Target, the pyruvate dehydrogenase complex repressor from Enterobacteriaceae (possibly a single domain of it): MIVMPRRLSDEIASRVRALIEEQQLEAGMKLPAERQLAAQLGVSRNSLREALATLVSEGVLLSRRGGRDLCALAA

Starting binder, a 124-residue nanobody: QVQLQESGGGLVQAGGSLRLSCAASGRTDSIKNVGWFRQAPGKEREFVAAITRILGATYDADSVKGRFAISRDNAKNTVYLQMNSLKPEDTAVYYCAASERPGGLRRPEAYEYWGQGTQVTVSS

In silico complex, binder last:
């Protein structure tokens, strides 16, 4: 079994996922803009962008309006 | 143990804009959600918009979507409601509310703390 090193973006995705669950975000709730969220989490915008893309691919978030809006999906 | 004070209400013509503020004081670190509700005479209190404190995620009622935007300034412990394209139907007393528990953002019963309200009047 090969254990890959944990990427920074994977750690950030886990943090965001945990916050979504802790705050019980409902489907349709809109996340803050990427710059604001990166500042809040203390991470680079690029690392956050990768993490958010992962969450969209996993069905945790929905990308709308050409990627300008990220909304929570139903848990 | 949390006090909320709304400001920014007033009289405005249809199509105009107002920005409401909700300043929180006291034990604000315990707050999970802040919401705006409104009540017109003879009607029940209606959900307008809400924001979570940690992530800053937002939800807007369908009746105001695209016209109102909720936001926050954590450094000032203040939540705002930007109201654009105002209509006479938006006339109401607007209340800020805060909850220490997650979830239930659209229900008035989920909120433990309430401001005194600020009147918004939209003339045609």
């Amino acid at each position: 079994m090969i254990v890959m090193p944990r990427r920074l973006s994977d750690e950030i995705a886990s943090r965001v996922r945990a916050l979504i669950e802790e705050q019980q975000l409902e489907a349709g709730m809109k996340l803050p803009a990427e710059r604001q969220l990166a500042a809040q989490l203390g991470v680079s915008r690029n690392s956050l962008r990768e993490a958010l893309a992962t969450l969209v691919s996993e069905g945790v978030l929905l990308s709308r309006r050409g990627g300008r809006d990220l909304c929570a999906l139903a848990a | 143990q949390v006090q909320l004070q709304e400001s920014g209400g007033g009289l405005v013509q249809a199509g105009g804009s107002l920005r409401l503020s909700c300043a929180a004081s006291g034990r604000t670190d315990s707050i999970k959600n802040v919401g705006w509700f409104r009540q017109a005479p003879g009607k029940e209190r209606e959900f307008v918009a809400a924001i979570t404190r940690i992530l800053g995620a937002t939800y807007d009622a369908d009746s105001v979507k695209g016209r109102f935007a909720i936001s926050r300034d954590n450094a000032k412990n203040t939540v705002y409601l930007q109201m654009n394209s105002l209509k006479p139907e938006d006339t109401a007393v607007y209340y800020c509310a805060a909850s220490e528990r997650p979830g239930g953002l659209r229900r008035p019963e989920a909120y433990e703390y309430w401001g005194q309200g600020t009147q918004v009047t939209v003339s045609s």

The site centers on the target's stretch from Leu19 to Pro32, which runs from a helix through a loop into a short strand, with Leu37 and Gln40 on a helix nearby. It mixes greasy side chains (Leu19, Leu25, Met29) with polar ones (Gln23, Gln24, Glu26). The nanobody meets it mainly through its CDR2 loop, helped by CDR3 and the framework's Arg72.

Residues are numbered sequentially along each chain, not by an antibody scheme, and substitutions are always in the binder. All structures and binding changes here are computed, not measured.

## Ala57 to Ser

Ala57, in CDR2, rests against the target's Leu25 and Met29. Changed to Ser, it comes out far behind the starting design in the prediction, with no reliable bound pose. The added hydroxyl probably sits poorly among greasy neighbors, where it would shed water without finding a hydrogen-bond partner.

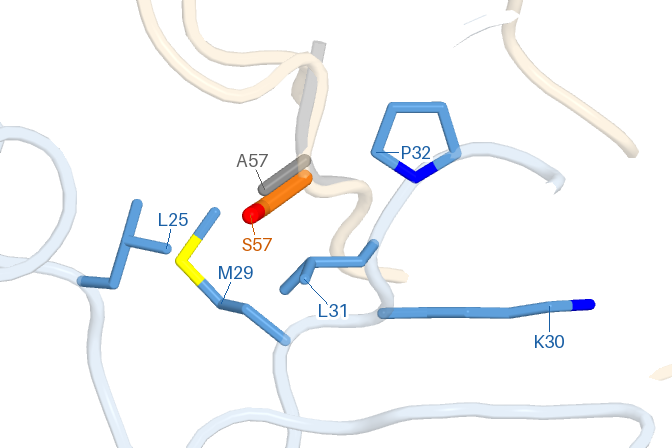
Ala57 to Ser overlaid on the earlier pose near Leu25 and Met29, with the old side chain gray, the new one orange and target residues blue. Only one of the repeated predictions is pictured each time, with dashes for its possible hydrogen bonds; the text counts only contacts that most of the models share.

## Ile54 to Gln

Ile54 lies against the target's Leu19 and Gln23 and makes a backbone hydrogen bond to Gln40. The Gln mutant comes out ahead in the prediction and becomes the working design.

Gln54 keeps only the Leu19 contact in this model, and the binder's Leu55 loses touch with Ile20, so the contacts don't explain the gain. Perhaps a flexible chain with a polar tip suits this partly polar spot.

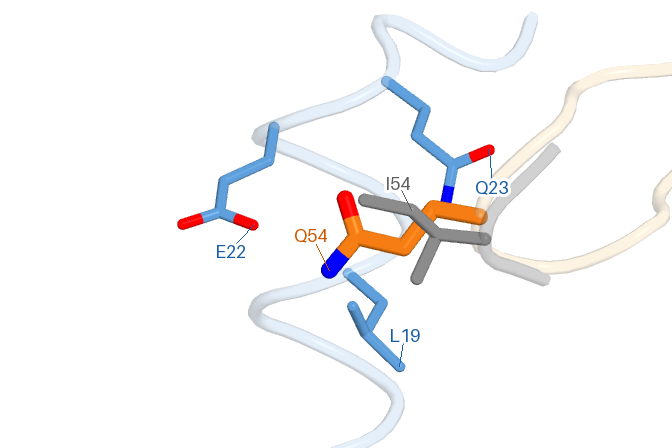
Ile54 to Gln, beside the target's Leu19, Glu22 and Gln23.

## Gly103 to His, Gly104 to Asp, Leu105 to Asn

In CDR3, Gly103 grazes the target's Gln23, Gln24 and Glu26, Gly104 bonds to Glu26 through its backbone, and Leu105 leans on Met29. The prediction puts this mutant far behind.

His103 just brushes Gln24, and Asn105 still meets Met29. Asp104 keeps the backbone bond but brings a negative charge close to Glu26. Repulsion is a plausible cause, though losing two flexible glycines or a greasy leucine could also matter.

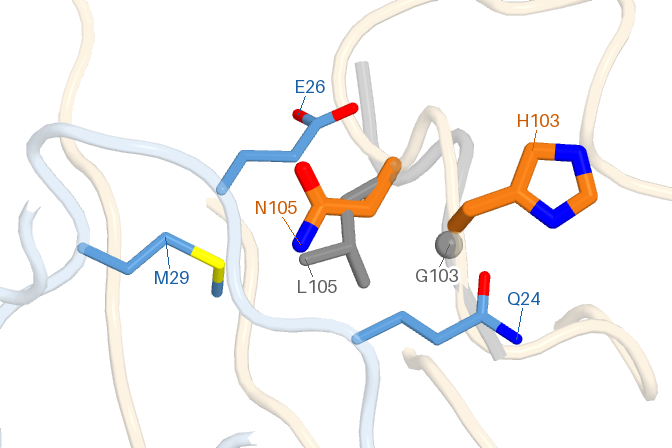
Gly103 to His and Leu105 to Asn, with the target's Gln24, Glu26 and Met29.

## Arg53 to Met, Leu105 to Val, Pro108 to Leu

Arg53 only skims the target's Gln23, Leu105 contacts Met29, and Pro108 has no lasting contact. Together the substitutions come out ahead in the prediction, and all three join Gln54 in the working design.

Val105 holds on to Met29 and adds a backbone hydrogen bond to Glu26, while Met53 and Leu108 remain peripheral. The shorter valine may let CDR3 settle closer, but no one substitution can take the credit.

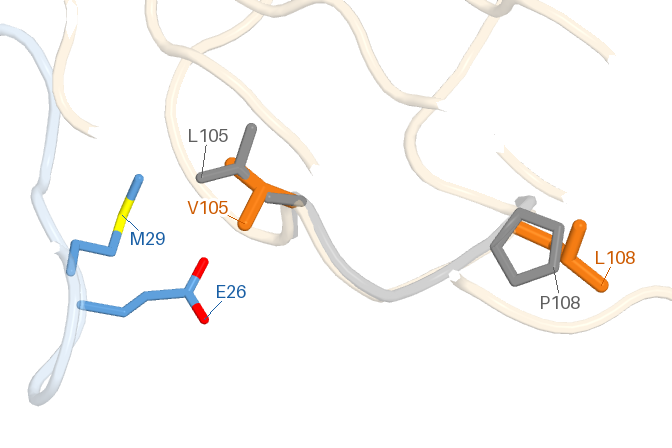
Leu105 to Val and Pro108 to Leu, with the target's Glu26 and Met29.

## Thr52 to Ile, Leu55 to Phe, Arg106 to Val

Thr52 hydrogen-bonds to the target's Gln23. Leu55 bonds to it through the backbone and sits against Leu19 and Leu25, while Arg106 forms a salt bridge with Glu26. This mutant lands far behind in the prediction and has no convincing pose. Removing a hydroxyl and a positive charge while enlarging a packed side chain offers several possible causes.

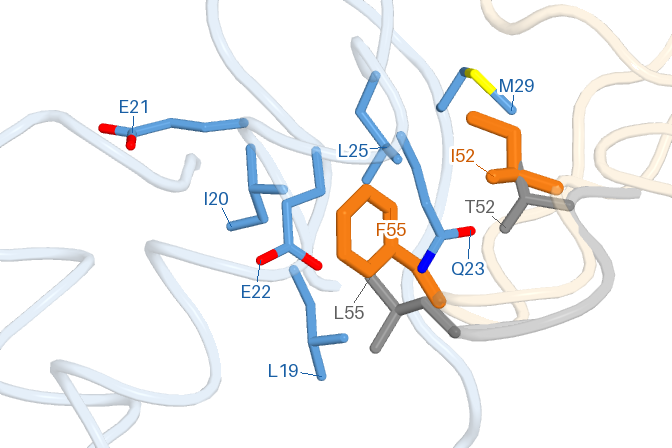
Leu55 to Phe and Thr52 to Ile overlaid on the earlier pose, near the target's Leu19, Gln23 and Leu25.

## Asp29 to Ser, Arg107 to Pro, Glu112 to Asp

Neither Asp29 in CDR1 nor Arg107 and Glu112 in CDR3 touch the target consistently. The mutant comes out about level in the prediction and is not kept.

The new residues stay out of contact too. Elsewhere, the binder's Gly103 gains a backbone bond to Gln23, Gly104 and Val105 lose theirs to Glu26, and Leu55 slips off Leu25, apparently at little net cost.

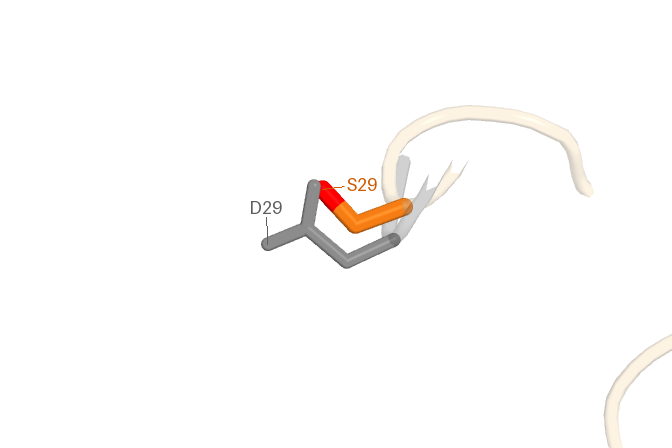
Asp29 to Ser, with no target residue close enough to draw.

## Ala110 to Gly

Ala110 is a CDR3 residue with no steady hold on the target. With Gly there, the prediction is essentially unchanged, and the working design keeps Ala. Gly110 makes no contact either, so the missing methyl group probably does little for the interface.

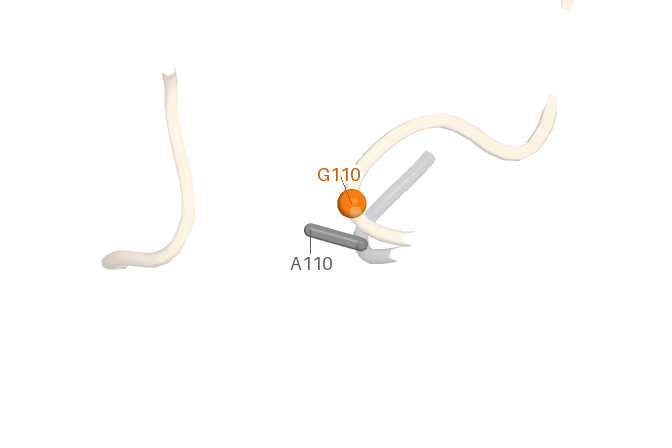
Ala110 to Gly, with no target residue within drawing range.

## Ala57 to Ser in the updated design

Ala57 still nestles against the target's Leu25 and Met29, and Ser is now tried alongside the four adopted substitutions. Again it falls far behind in the prediction, without a dependable pose. The same result in two backgrounds supports the idea that this spot dislikes a polar group.

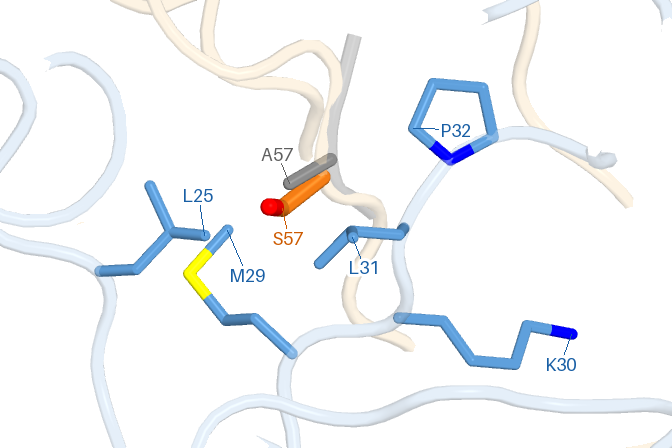
Ala57 to Ser overlaid on the earlier pose, near the target's Leu25, Met29 and Pro32.

## Gln54 to Trp

In the current working design, Gln54 contacts the target's Leu19 and Gln23, and its backbone bonds to Gln40. Trp comes out far behind in the prediction, and no trustworthy pose emerges. Its rigid double ring is probably too bulky for a space that accepts Ile or Gln.

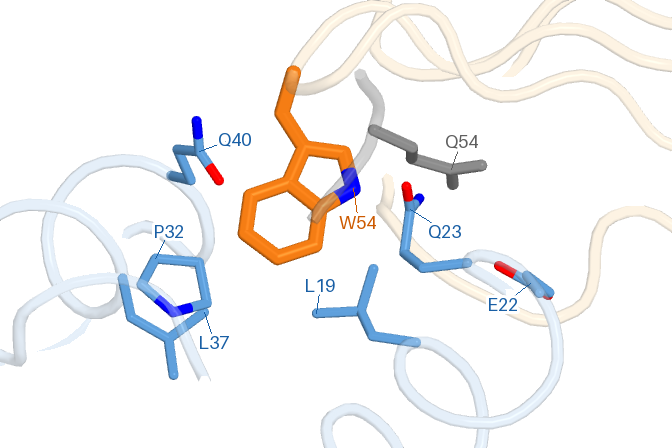
Gln54 to Trp, among the target's Leu19, Gln23, Leu37 and Gln40.

## Met53 to Phe, Leu55 to Gly, Tyr59 to Trp

Met53 brushes the target's Gln23, Leu55 covers Leu19 and Leu25, and Tyr59 lies over Gly28 and Met29. In the prediction this mutant trails far behind, with no clear placement on the target. Deleting the leucine side chain likely uncovers the greasy patch, although either new aromatic could also be a poor fit.

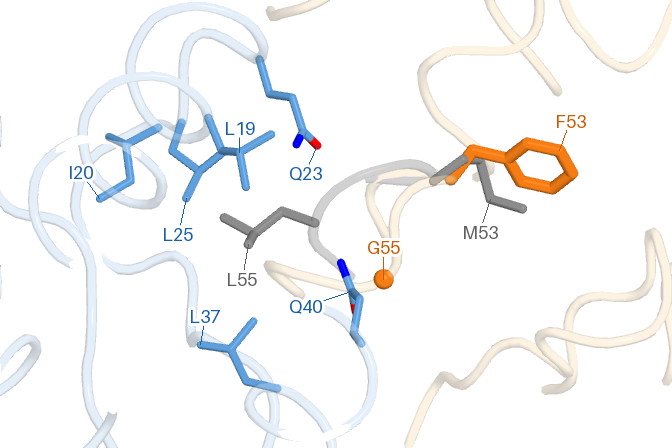
Leu55 to Gly and Met53 to Phe overlaid on the earlier pose, near the target's Leu19, Gln23 and Leu25.

## Pro102 to Asp, Gly104 to Thr, Val105 to Leu

Pro102 rests on the target's Gln23 and Gln24. Gly104 and Val105 both make backbone bonds to Glu26, and Val105 also touches Met29. The combination comes out behind in the prediction.

Asp102 and Leu105 preserve the packing, but both backbone bonds vanish. The binder's Ala57 also loses Met29, and Arg72 loses its hydrogen bond to Gln40, suggesting that the CDR3 changes shift the whole nanobody.

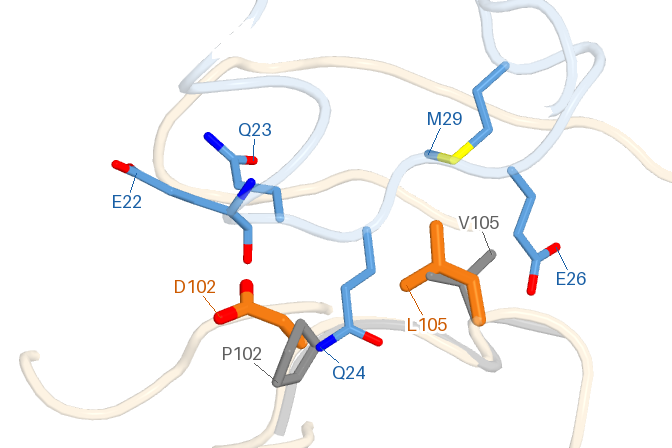
Pro102 to Asp and Val105 to Leu, with the target's Gln23, Gln24, Glu26 and Met29.

## Gly56 to Ala, Pro102 to Gly, Gly103 to Leu

Gly56 skims the target's Lys30 and Pro32, Pro102 meets Gln23 and Gln24, and Gly103 lightly touches the same loop region. The mutant ends up far behind in the prediction, lacking a credible pose. Glycine permits tight turns and close approaches while proline stiffens a loop, so these swaps may distort both CDRs.

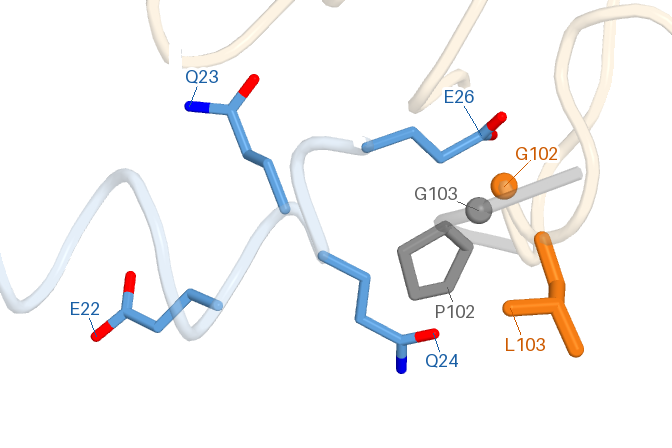
Gly103 to Leu and Pro102 to Gly overlaid on the earlier pose, near the target's Gln23, Gln24 and Glu26.

## Gln54 to Gly

Gln54 offers its side chain to the target's Leu19 and Gln23 and its backbone to Gln40. Gly comes out far behind in the prediction.

The backbone bond survives, but the packing disappears, as does the bond from the binder's Arg72 to Gln40. Taken with Ile and Trp, this suggests that position 54 needs a medium-sized side chain.

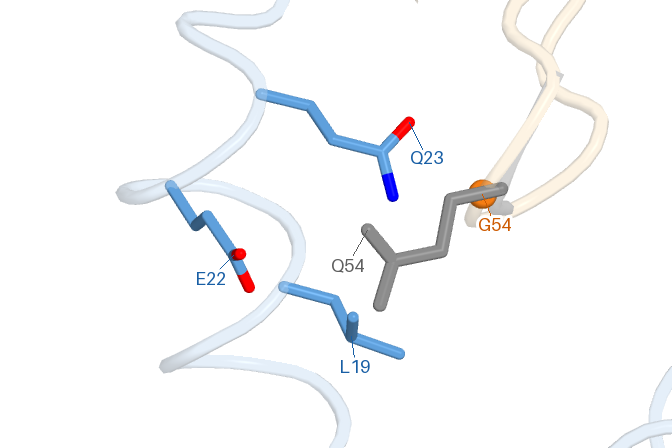
Gln54 to Gly, beside the target's Leu19, Glu22 and Gln23.

## Pro102 to Tyr

Pro102 sits against the target's Gln23 and Gln24. Tyr finishes roughly even in the prediction and is not adopted.

The ring meets the same two glutamines, while the binder's Gln54 loses Leu19 and Gln40, and Leu55 loses Leu25. Position 102 seems to have room to spare, though the contacts don't show why those losses cost so little.

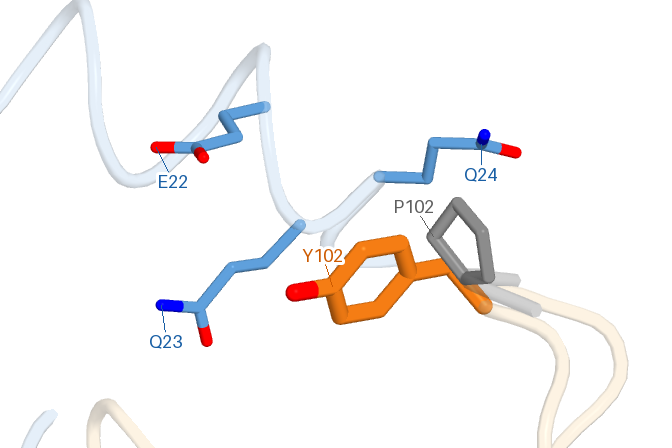
Pro102 to Tyr, next to the target's Glu22, Gln23 and Gln24.

## Thr52 to His

Thr52 makes a hydrogen bond to the target's Gln23. The prediction places the His mutant behind the working design.

His52 keeps that bond and adds packing on Gln23 and Leu25. However, the binder's Gln54 loses its packing, Leu55 loses its backbone bond to Gln23, and Lys65 ends up near the target's similarly charged Arg64. The larger ring probably makes its contacts by displacing its neighbors.

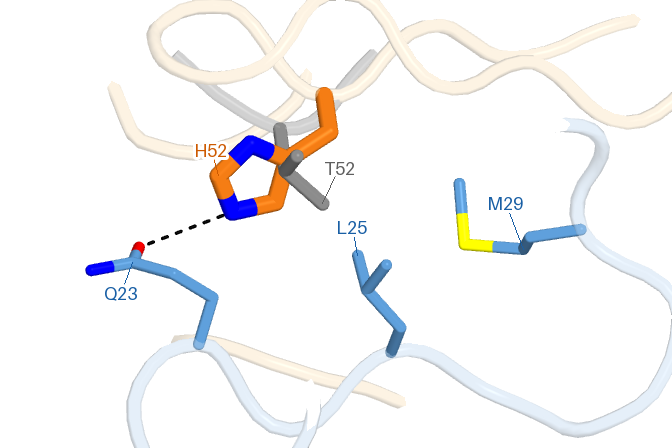
Thr52 to His, with the target's Gln23, Leu25 and Met29.

## Ala57 to Phe

Ala57 presents a single methyl group to the target's Leu25 and Met29. Phe comes out far behind in the prediction.

The ring reaches Leu25, Lys30, Leu31 and Pro32, but leaves Met29, and the binder's Gln54 loses its hold on Leu19, Gln23 and Gln40. The extra bulk likely levers CDR2 out of place. Given the Ser results, this position appears to need something both small and nonpolar.

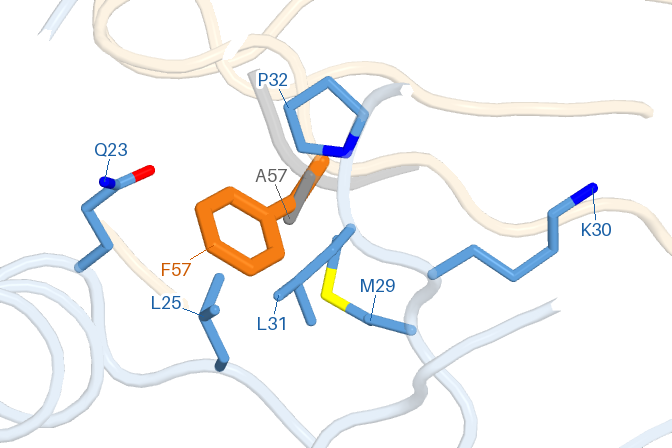
Ala57 to Phe, among the target's Leu25, Met29, Lys30, Leu31 and Pro32.

## Thr52 to Leu, Leu55 to Phe, Pro102 to Val

Thr52 and the backbone of Leu55 bond to the target's Gln23, Leu55 covers Leu19 and Leu25, and Pro102 touches Gln23 and Gln24. This mutant falls behind in the prediction.

Leu52 now meets Leu25 and Met29, Phe55 extends its reach to Leu31, Pro32 and Leu37, and Val102 keeps proline's contacts. Yet both bonds to Gln23 are gone, along with the binder's Gln54 packing and Ala57's contact with Met29. More greasy contact apparently fails to compensate.

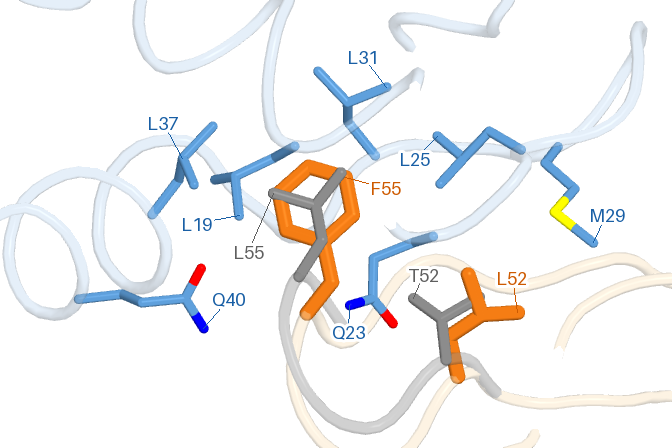
Leu55 to Phe and Thr52 to Leu, with the target's Leu19, Gln23, Leu25 and Met29.

## Arg107 to Pro

Arg107, which has no stable target contact, now changes alone. The mutant ties, more or less, in the prediction, so Arg stays.

Pro107 is also out of contact. As before, the binder's Gly103 gains a backbone bond to Gln23 while Gly104 and Val105 release Glu26. CDR3 seems to have two comparable ways of lying against the target.

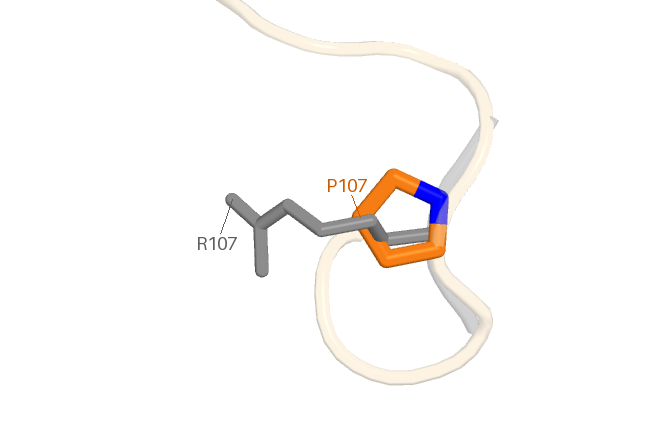
Arg107 to Pro, with no target residue near enough to show.

## Pro102 to Lys

Pro102 contacts the target's Gln23 and Gln24. Lys comes out neither clearly ahead nor behind in the prediction and is left out.

Lys102 keeps both contacts and hydrogen-bonds to the backbone of Glu22. The binder's Leu55 trades Leu19 for Pro32, and Gln54 loses Leu19 and Gln40, so gains and losses may cancel.

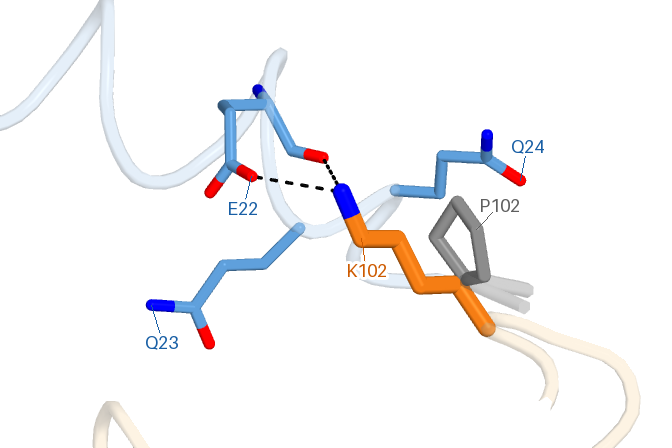
Pro102 to Lys, beside the target's Glu22, Gln23 and Gln24.

## What this target wants

The best design carries Arg53 to Met, Ile54 to Gln, Leu105 to Val and Pro108 to Leu. It comes out far ahead of the start in the prediction, with a moderately confident modelled interface.

Its sequence: QVQLQESGGGLVQAGGSLRLSCAASGRTDSIKNVGWFRQAPGKEREFVAAITMQLGATYDADSVKGRFAISRDNAKNTVYLQMNSLKPEDTAVYYCAASERPGGVRRLEAYEYWGQGTQVTVSS

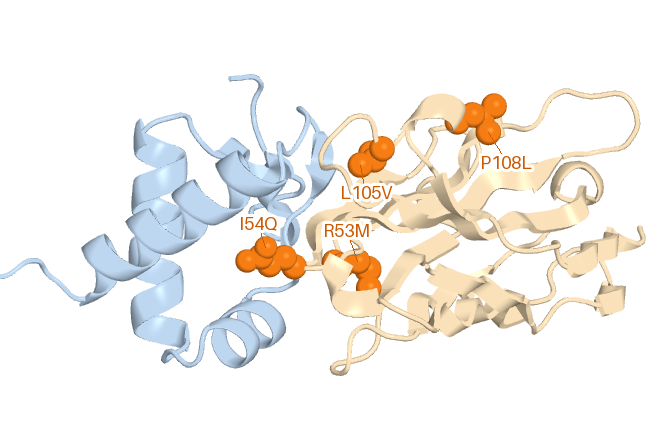
The final complex, with the target pale blue, the binder pale orange and the side chains that differ from the start as orange spheres.

The predictions favor a closely fitted CDR2. They prefer a small, nonpolar Ala57 against the target's Leu25 and Met29, a medium-sized Gln54 against Leu19 and Gln23, and a compact Thr52 bonding to Gln23. Leu55 covers the target's Leu19 and Leu25, though it was only ever replaced alongside other substitutions. The binder's Thr58 pairs backbones with Lys30, Tyr59 covers Gly28 and Met29, and Arg72 bonds to Gln40.

In CDR3, the favored arrangement has Val105 on the target's Met29, a flexible Gly104, and a positive Arg106 pairing with Glu26, although none was tested alone. Position 102 tolerates Pro, Tyr or Lys, and the single substitutions at 107 and 110 make little predicted difference.

The predictions argue against a hydroxyl at 57, Gly at 54, large rings at 52, 54 or 57 and, more tentatively, a negative charge near the target's Glu26. A bigger side chain that gains contacts in CDR2 tends to do so at its neighbors' expense.